# Mutating a nanobody against RhuM

The target was the RhuM protein from Bacteroidales.

Target sequence: MKRGIIIIENKTVSVTGNEVWMTATEIAGLFHAGVPAVNAAIKAVRKSDVLNDYEVCRYMRLENGLHADVYALEIIIPIAFRLNTYCTHVFRRWWKTEKYGRKL

Starting nanobody, numbered sequentially along the chain: QVQLVESGGGLVQAGGSLRLSCTASGYGLNFDMMAWYRQAPGKERELVAAIILDRIILYADSVKGRFTISRDNTKNTVSLQMDSLKPEDTAVYYCNAMRDDDDEYRTYEFWGQGTQVTVSS

Folding the sequences together gives this model.
């Protein structure tokens, strides 16, 4: 299974692959935020009643042979609202207007 | 200019209930997120509950099951129902709201002055 990765270039958001599954480090790179801030946001979002933890978090062997926790789009969206960077603003605008329906 | 006004704080015995309310006034009241934070003496300010895009609801683990956040967009009001209160819930509670300006890529964030909640044993 090739996991999807969200990329921001200039003001354009795109998704590679199929389903989005991103590590905390990849989310930090996406949003230009610190990994500690991303990890704190992940922890807070995972404790929400609206998310089913096993559907939004997995432990995966990555292509580089290492294992890591990866997170689905349903977690990444609220993380973007907890962090305030230029890239989180671009992502929030994209999500609000994108035809990827918000199943919130 | 946006103003957030909290109400409903006070002194209550453990096991009791309080309802906080925060009403926004001013121009540009279409917030993308409204939230409650709290800060106890000597502690960092922490998120208590948030409503994002009227769909995503978040709670701190310490209040889950006891607190309920709700939003009334017709009044630009966010409320926090606090049940089964514990002395550990004693803090100043702050209303927070955020609005993006997508045309100028600016984020506006607003804070209330805070309201004291004291839970006695």
């Amino acid at each position: 299974m090739k996991r999807g990765i969200i990329i921001i270039e200039n003001k354009t958001v795109s998704v590679t692959g199929n389903e989005v599954w991103m590590t905390a480090t990849e989310i930090a790179g996406l949003f230009h935020a610190g990994v500690p801030a991303v990890n704190a946001a992940i922890k807070a979002v995972r404790k929400s009643d609206v998310l089913n933890d096993y559907e939004v978090c997995r432990y995966m062997r990555l292509e580089n042979g290492l294992h890591a926790d990866v997170y689905a789009l349903e977690i990444i969206i609220p993380i973007a609202f907890r962090l305030n960077t230029y890239c989180t603003h671009v992502f929030r605008r994209w999500w609000k207007t994108e035809k990827y329906g918000r199943k919130l | 200019q946006v103003q957030l006004v909290e109400s409903g704080g006070g002194l209550v015995q453990a096991g009791g209930s309080l309802r906080l309310s925060c009403t926004a006034s001013g121009y540009g009241l279409n917030f993308d997120m409204m939230a409650w934070y709290r800060q106890a003496p000597g502690k960092e300010r922490e998120l208590v509950a948030a409503i994002i895009l009227d769909r995503i609801i978040l709670y701190a683990d310490s209040v889950k099951g006891r607190f309920t956040i709700s939003r009334d967009n017709t009044k630009n009001t966010v409320s926090l129902q606090m049940d089964s209160l514990k002395p550990e819930d004693t803090a100043v509670y702050y209303c927070n709201a955020m609005r993006d300006d997508d045309d100028e890529y600016r984020t506006y964030e607003f804070w209330g002055q805070g309201t004291q909640v004291t839970v006695s044993s």

All structures and binding changes described here are computational predictions, not experimental observations.

## CDR3 and the edge of CDR2

The first variant, Asp100Ser in CDR3, was predicted to weaken binding. Aspartate had rested against the target's His89 and formed salt bridges with its Arg92 and Lys96. With serine, the complex could not be modelled reliably, perhaps because a neutral hydroxyl cannot balance that positive patch.

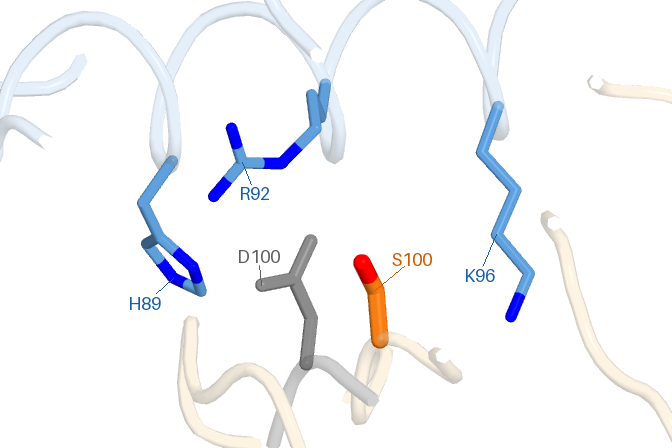
Asp100Ser beside the target's His89, Arg92 and Lys96, with the old side chain gray, the new one orange and target residues blue. Each close-up shows one of several predicted models, with close polar atoms joined by dashes; only those that persist from model to model count as bonds in the text.

Tyr59Asn, in CDR2, increased predicted affinity and gave the new working design. Tyrosine had made no consistent contact, and asparagine only grazed the target's Ala44, Lys47, Ser48 and Asp49. The benefit may have been indirect: the binder's Leu58 reached the target's Pro78 and its Asp100 hydrogen-bonded to His89, although polar links to the target's Lys47 were lost.

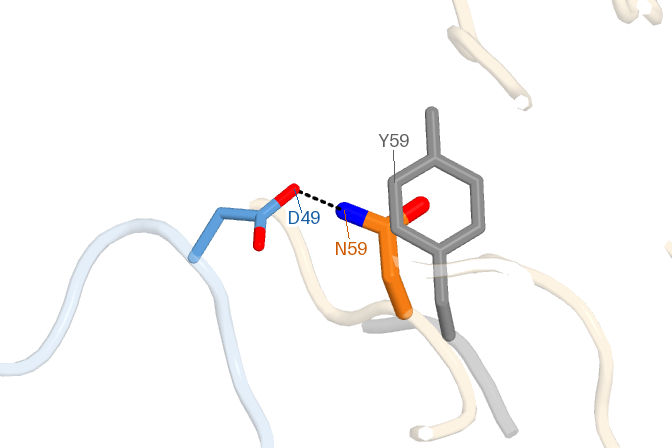
Tyr59Asn near the target's Asp49.

Tyr105Val, in CDR3, was predicted to be harmless but no improvement, and was not kept. Valine still met the target's Tyr86 and His89 while giving up Lys11 and Val90, suggesting that the ring's extra reach was dispensable.

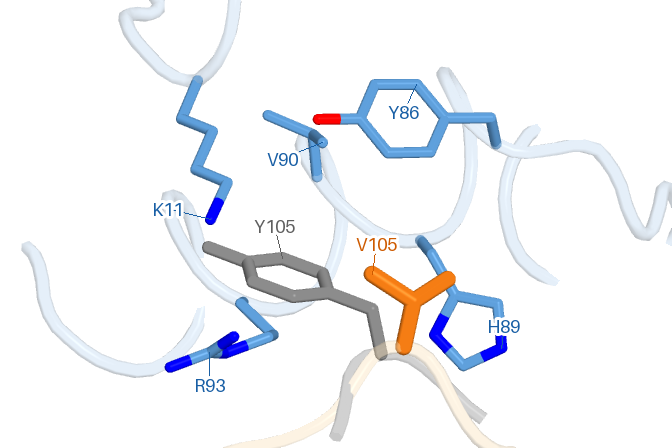
Tyr105Val with the target's Lys11, Tyr86, His89, Val90 and Arg93.

## The Phe81 surface and its polar rim

With Ile52Asn in CDR2, predicted affinity fell sharply. Isoleucine had lain against the target's Pro78 and Phe81, and the variant had no dependable binding mode. A polar amide is probably a poor partner for these nonpolar rings.

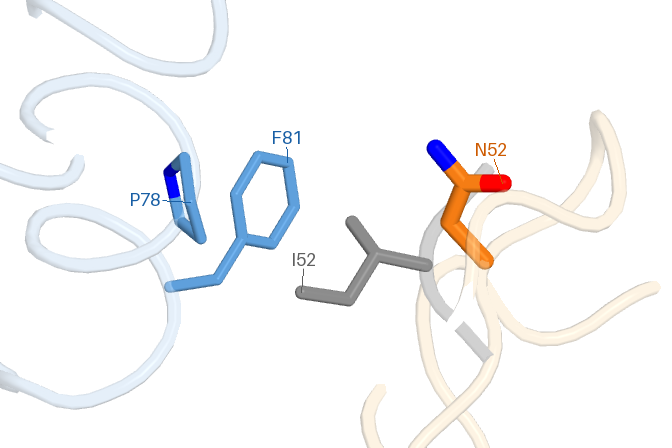
Ile52Asn, laid onto the earlier design's pose, with the target's Pro78 and Phe81.

Combining Asp32Ile in CDR1, Ile52Phe and Met98Ile in CDR3 was predicted to be very harmful. Asp32 had paired with the target's Lys96, while Ile52 and Met98 had both touched its Phe81. The model could not place this variant with confidence. Lost charge or altered shape could have been responsible, but no mutation could be singled out.

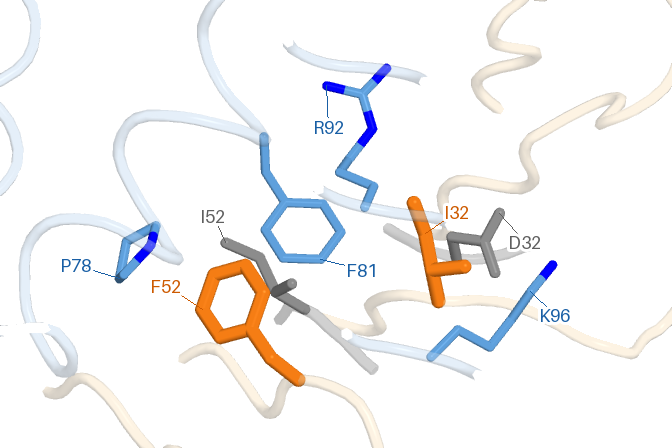
Ile52Phe and Asp32Ile with the target's Pro78, Phe81, Arg92 and Lys96.

A variant carrying Asp32Asn, Ile57Val in CDR2 and Asp102Leu in CDR3 was far less likely to bind, by the model, and its placement was uncertain. Both aspartates had formed salt bridges with the target's Lys96, and Asp102 had also contacted its His89 and Arg93. Ile57 had bonded to the target's Ser48 through its backbone, which valine shares, so the missing charges seemed the likelier cause.

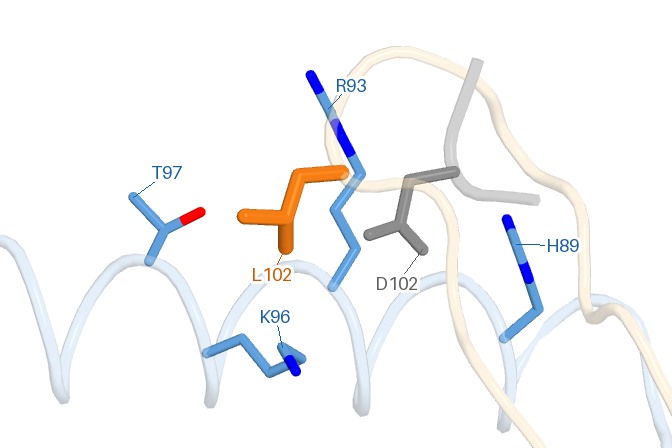
Asp102Leu among the target's His89, Arg93, Lys96 and Thr97.

## Positions 56 and 107 and their neighbours

Ile56Leu in CDR2, with Tyr105Glu and Thr107Leu in CDR3, was predicted to strengthen binding, and all three entered the working design. Ile56 had only brushed the target's Ile77, whereas leucine settled against Ile77, Pro78 and Leu104. At 107, a hydrogen bond to the target's Arg92 gave way to packing against Phe81 and Arg92, plus a backbone hydrogen bond to Asn84. Glu105 retained contact with the target's Tyr86 and His89. Fuller nonpolar contact plausibly helped, though the contributions were not separated.

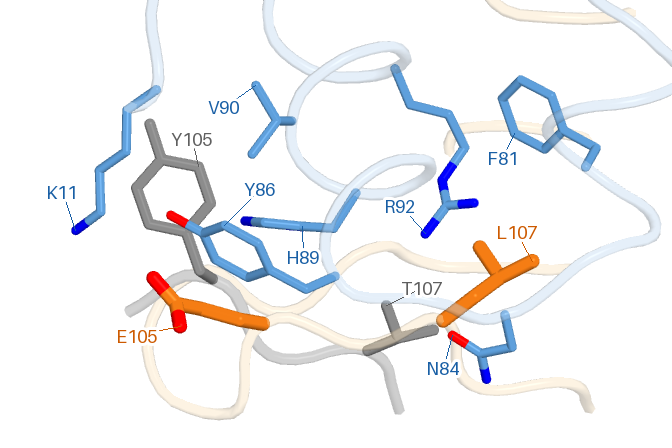
Tyr105Glu and Thr107Leu with target residues including Phe81, Asn84, Tyr86, His89 and Arg92.

The predicted effect of Asp102Glu with Leu107Val was strongly negative. Glutamate preserved the salt bridge to the target's Arg93, but the shorter valine lost Phe81 and scarcely reached Asn84 and Arg92. This pointed toward position 107 without clearing Glu102.

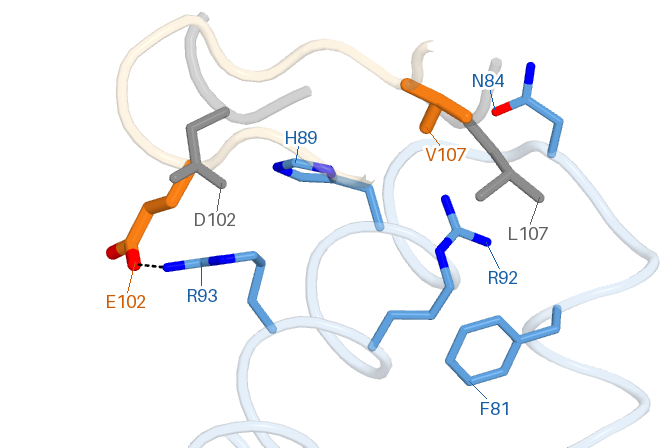
Leu107Val and Asp102Glu with the target's Phe81, Asn84, His89, Arg92 and Arg93.

Leu56Ile, Asp102Glu and Leu107Thr together also greatly decreased predicted affinity. The nanobody shifted on the target, and Ile56 kept only Pro78. Thr107 exchanged leucine's contacts for a hydrogen bond to the target's His89, and Glu102 held Arg93 by a backbone hydrogen bond instead of a salt bridge. The result fitted a preference for the leucines, though Glu102 again complicated the comparison.

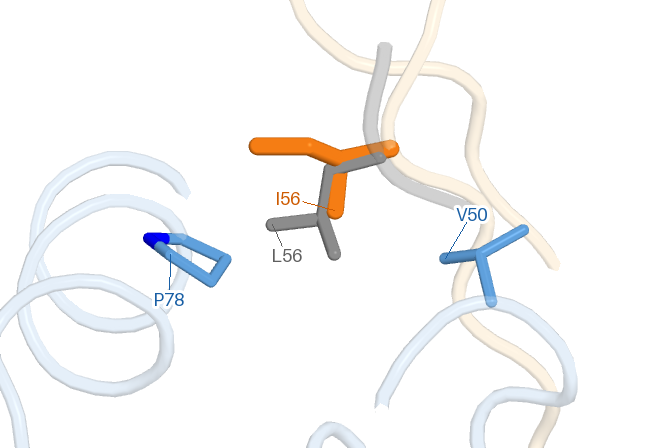
Leu56Ile with the target's Val50 and Pro78, the old binder laid onto the new pose.

Leu56Phe alone was predicted to be harmful. The ring kept the target's Ile77 and Pro78 and traded Leu104 for Leu51 and Glu74, but the binder's Met98 and Leu107 both lost the target's Phe81. Extra bulk here may have pulled the binder out of a better fit elsewhere.

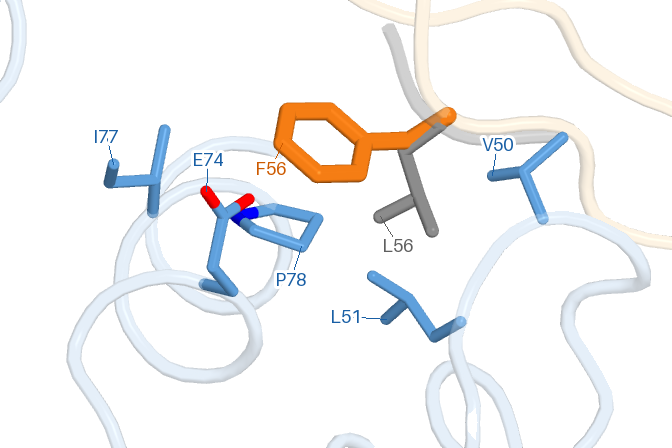
Leu56Phe with the target's Val50, Leu51, Glu74, Ile77 and Pro78, the old binder laid onto the new pose.

## CDR2 beside Phe81 and Trp95

Pairing Ile52Glu with Leu53Lys was predicted to weaken binding severely, and no trustworthy complex emerged. The original side chains had covered the target's Pro78, Phe81, Trp95 and Lys96. Charges are costly to bury on a largely nonpolar surface, and the new lysine may also have been repelled by the target's Lys96.

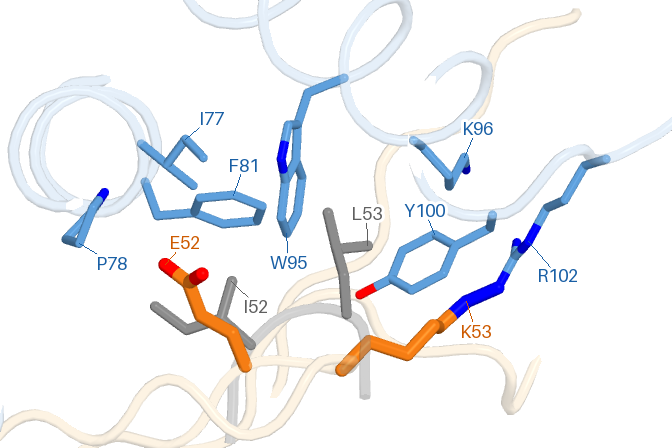
Ile52Glu and Leu53Lys with target residues including Pro78, Phe81, Trp95 and Lys96.

Leu53Thr left predicted affinity essentially unchanged and was not adopted. Threonine kept the target's Trp95 but no longer reached Phe81 or Lys96. Position 53 thus appeared more tolerant of a small polar residue than position 52.

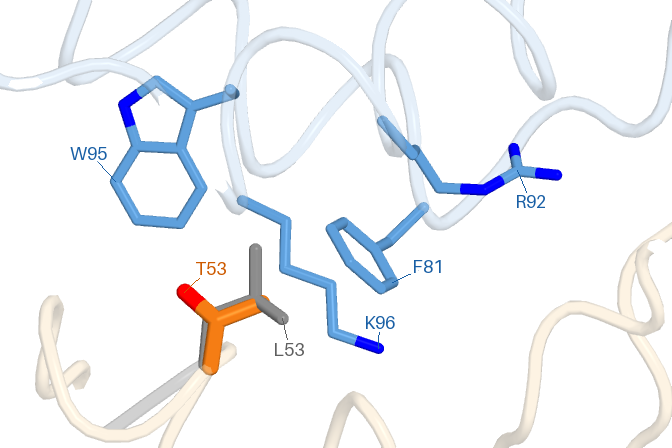
Leu53Thr with the target's Phe81, Arg92, Trp95 and Lys96.

## Around Asn84, His89 and the Asp49 loop

For Ile57Val, Asp101Arg in CDR3 and Leu107Ile together, predicted affinity dropped steeply and the binding mode was unresolved. Ile57 had by then no consistent contact, and Asp101 had only skimmed the target's His89. Arginine may have been unwelcome near a positive surface, or isoleucine's earlier branching may have spoiled the fit against the target's Phe81 and Arg92.

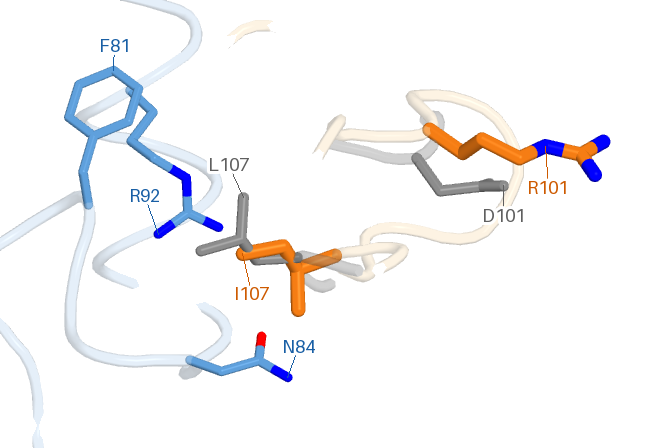
Leu107Ile and Asp101Arg with the target's Phe81, Asn84 and Arg92.

Asn59His with Leu107Tyr made the nanobody much less likely to bind, by the model. Histidine, like asparagine, made only glancing contacts. Tyrosine lay against the target's Asn84 and Thr85 and hydrogen-bonded to the Asn84 backbone, but left Phe81 and Arg92. The binder's Met33, Leu56 and Leu58 also lost nonpolar contacts, suggesting that the ring did not fit leucine's place.

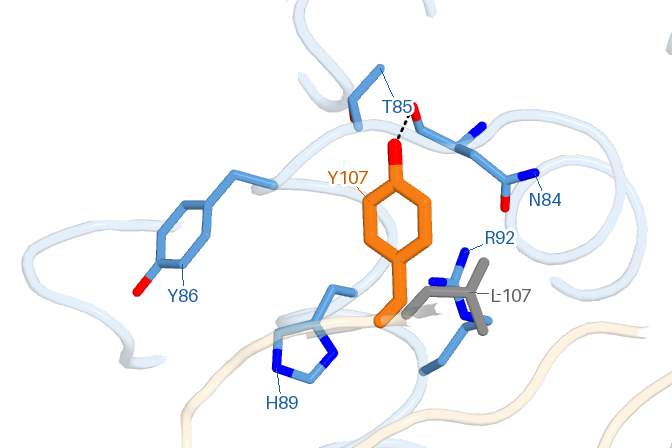
Leu107Tyr with the target's Asn84, Thr85, Tyr86, His89 and Arg92, the old binder laid onto the new pose.

The single mutation Asp100Thr had a large negative predicted effect, leaving the model unsure where the nanobody sat. Aspartate had hydrogen-bonded to the target's His89 and formed a salt bridge with its Arg92. As with serine, a hydroxyl apparently could not replace the carboxylate.

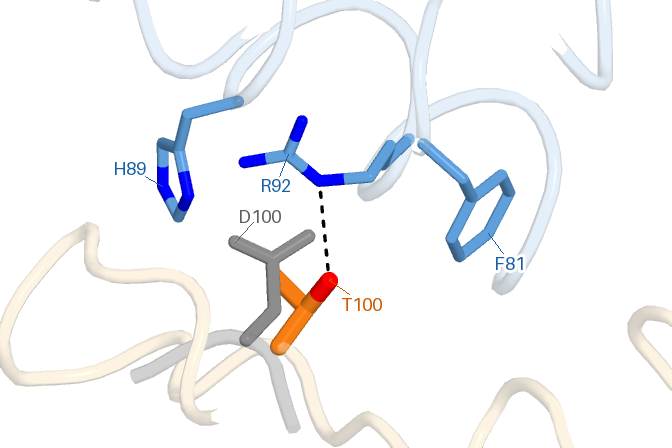
Asp100Thr with the target's Phe81, His89 and Arg92.

Asn59Met with Glu105Lys was predicted to be helpful, and this variant became the working design. Methionine lightly touched the target's Asp49 and Val50, and lysine met Tyr86 and His89 just as glutamate had, so neither side chain's contacts explained the gain. It may have come from the framework, where the binder's Leu47 now met the target's Ser48 and Val50, and its Asp61 made a backbone-to-backbone hydrogen bond with Asp49.

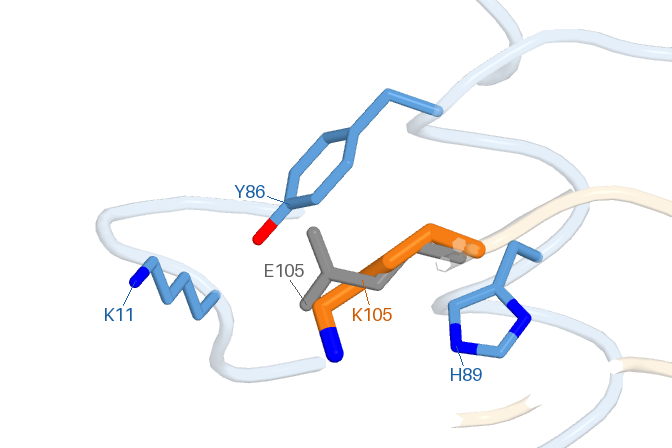
Glu105Lys with the target's Lys11, Tyr86 and His89.

Met33Ile in CDR1, combined with Asp100Glu, decreased predicted affinity. Ile33 still touched the target's Phe81, and Glu100 kept the bonds to His89 and Arg92. However, the binder's Asp32 and Met98 lost the target's Phe81, and its Ile52 lost Pro78. Either change in shape could have loosened the surrounding fit.

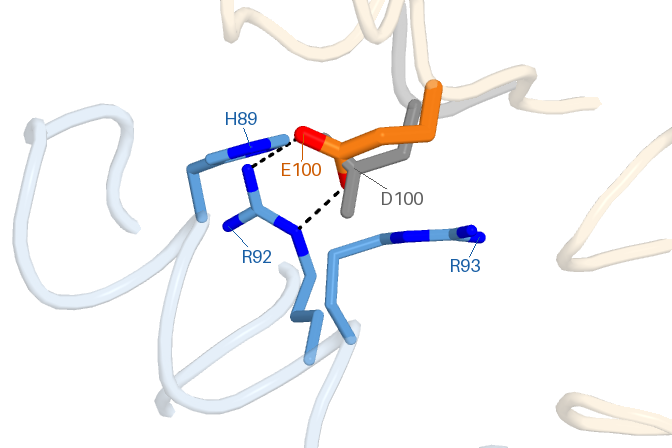
Asp100Glu with the target's His89, Arg92 and Arg93.

Leu58Gly in CDR2 with Asp100Ile was predicted to be highly damaging and yielded no credible arrangement. Glycine removed a side chain that had covered the target's Val50, Leu51 and Pro78, while isoleucine removed the carboxylate serving His89 and Arg92. Either loss might have sufficed.

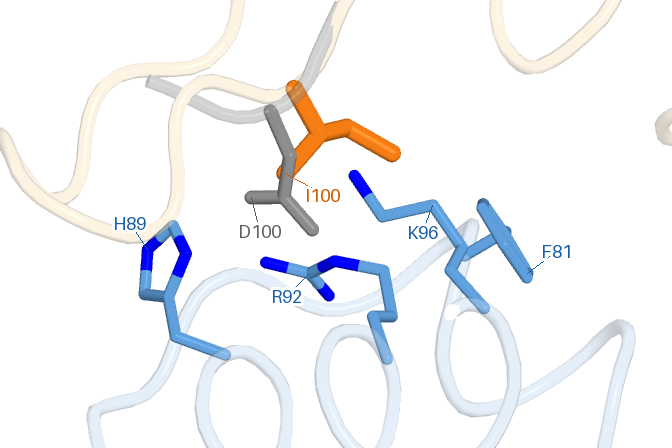
Asp100Ile with the target's Phe81, His89, Arg92 and Lys96.

## What the target wants from a binder

The best design differed from the start by Ile56Leu, Tyr59Met, Tyr105Lys and Thr107Leu. It had a confidently modelled interface and was predicted to bind far better.

Final sequence: QVQLVESGGGLVQAGGSLRLSCTASGYGLNFDMMAWYRQAPGKERELVAAIILDRLILMADSVKGRFTISRDNTKNTVSLQMDSLKPEDTAVYYCNAMRDDDDEKRLYEFWGQGTQVTVSS

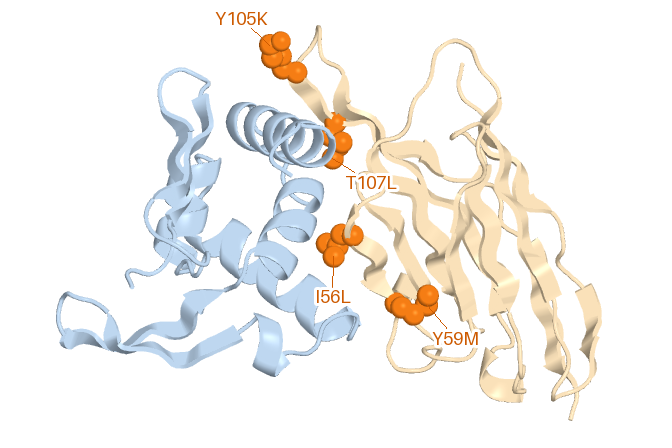
The final complex, with the target pale blue, the binder pale orange and the side chains that differ from the start as orange spheres.

The predictions favored close nonpolar coverage of the target's Ile77, Pro78 and Phe81, supplied by the binder's Met33, Ile52, Leu56, Leu58, Met98 and Leu107. Single mutations supported isoleucine over asparagine at 52 and leucine over phenylalanine at 56. Every variant replacing Leu107 fared much worse, although each carried other mutations.

They also favored acidic binder residues facing the target's positive rim: Asp100 at His89 and Arg92 and, on less direct evidence, Asp32 at Lys96 and Asp102 at Arg93. Binder position 105 accepted varied side chains against the target's Tyr86 and His89, position 53 tolerated threonine, and position 59 seemed to act indirectly.

The changes to avoid, by the model, were neutralizing Asp100, making position 52 polar, and altering the size or branching of the leucines at 56 and 107.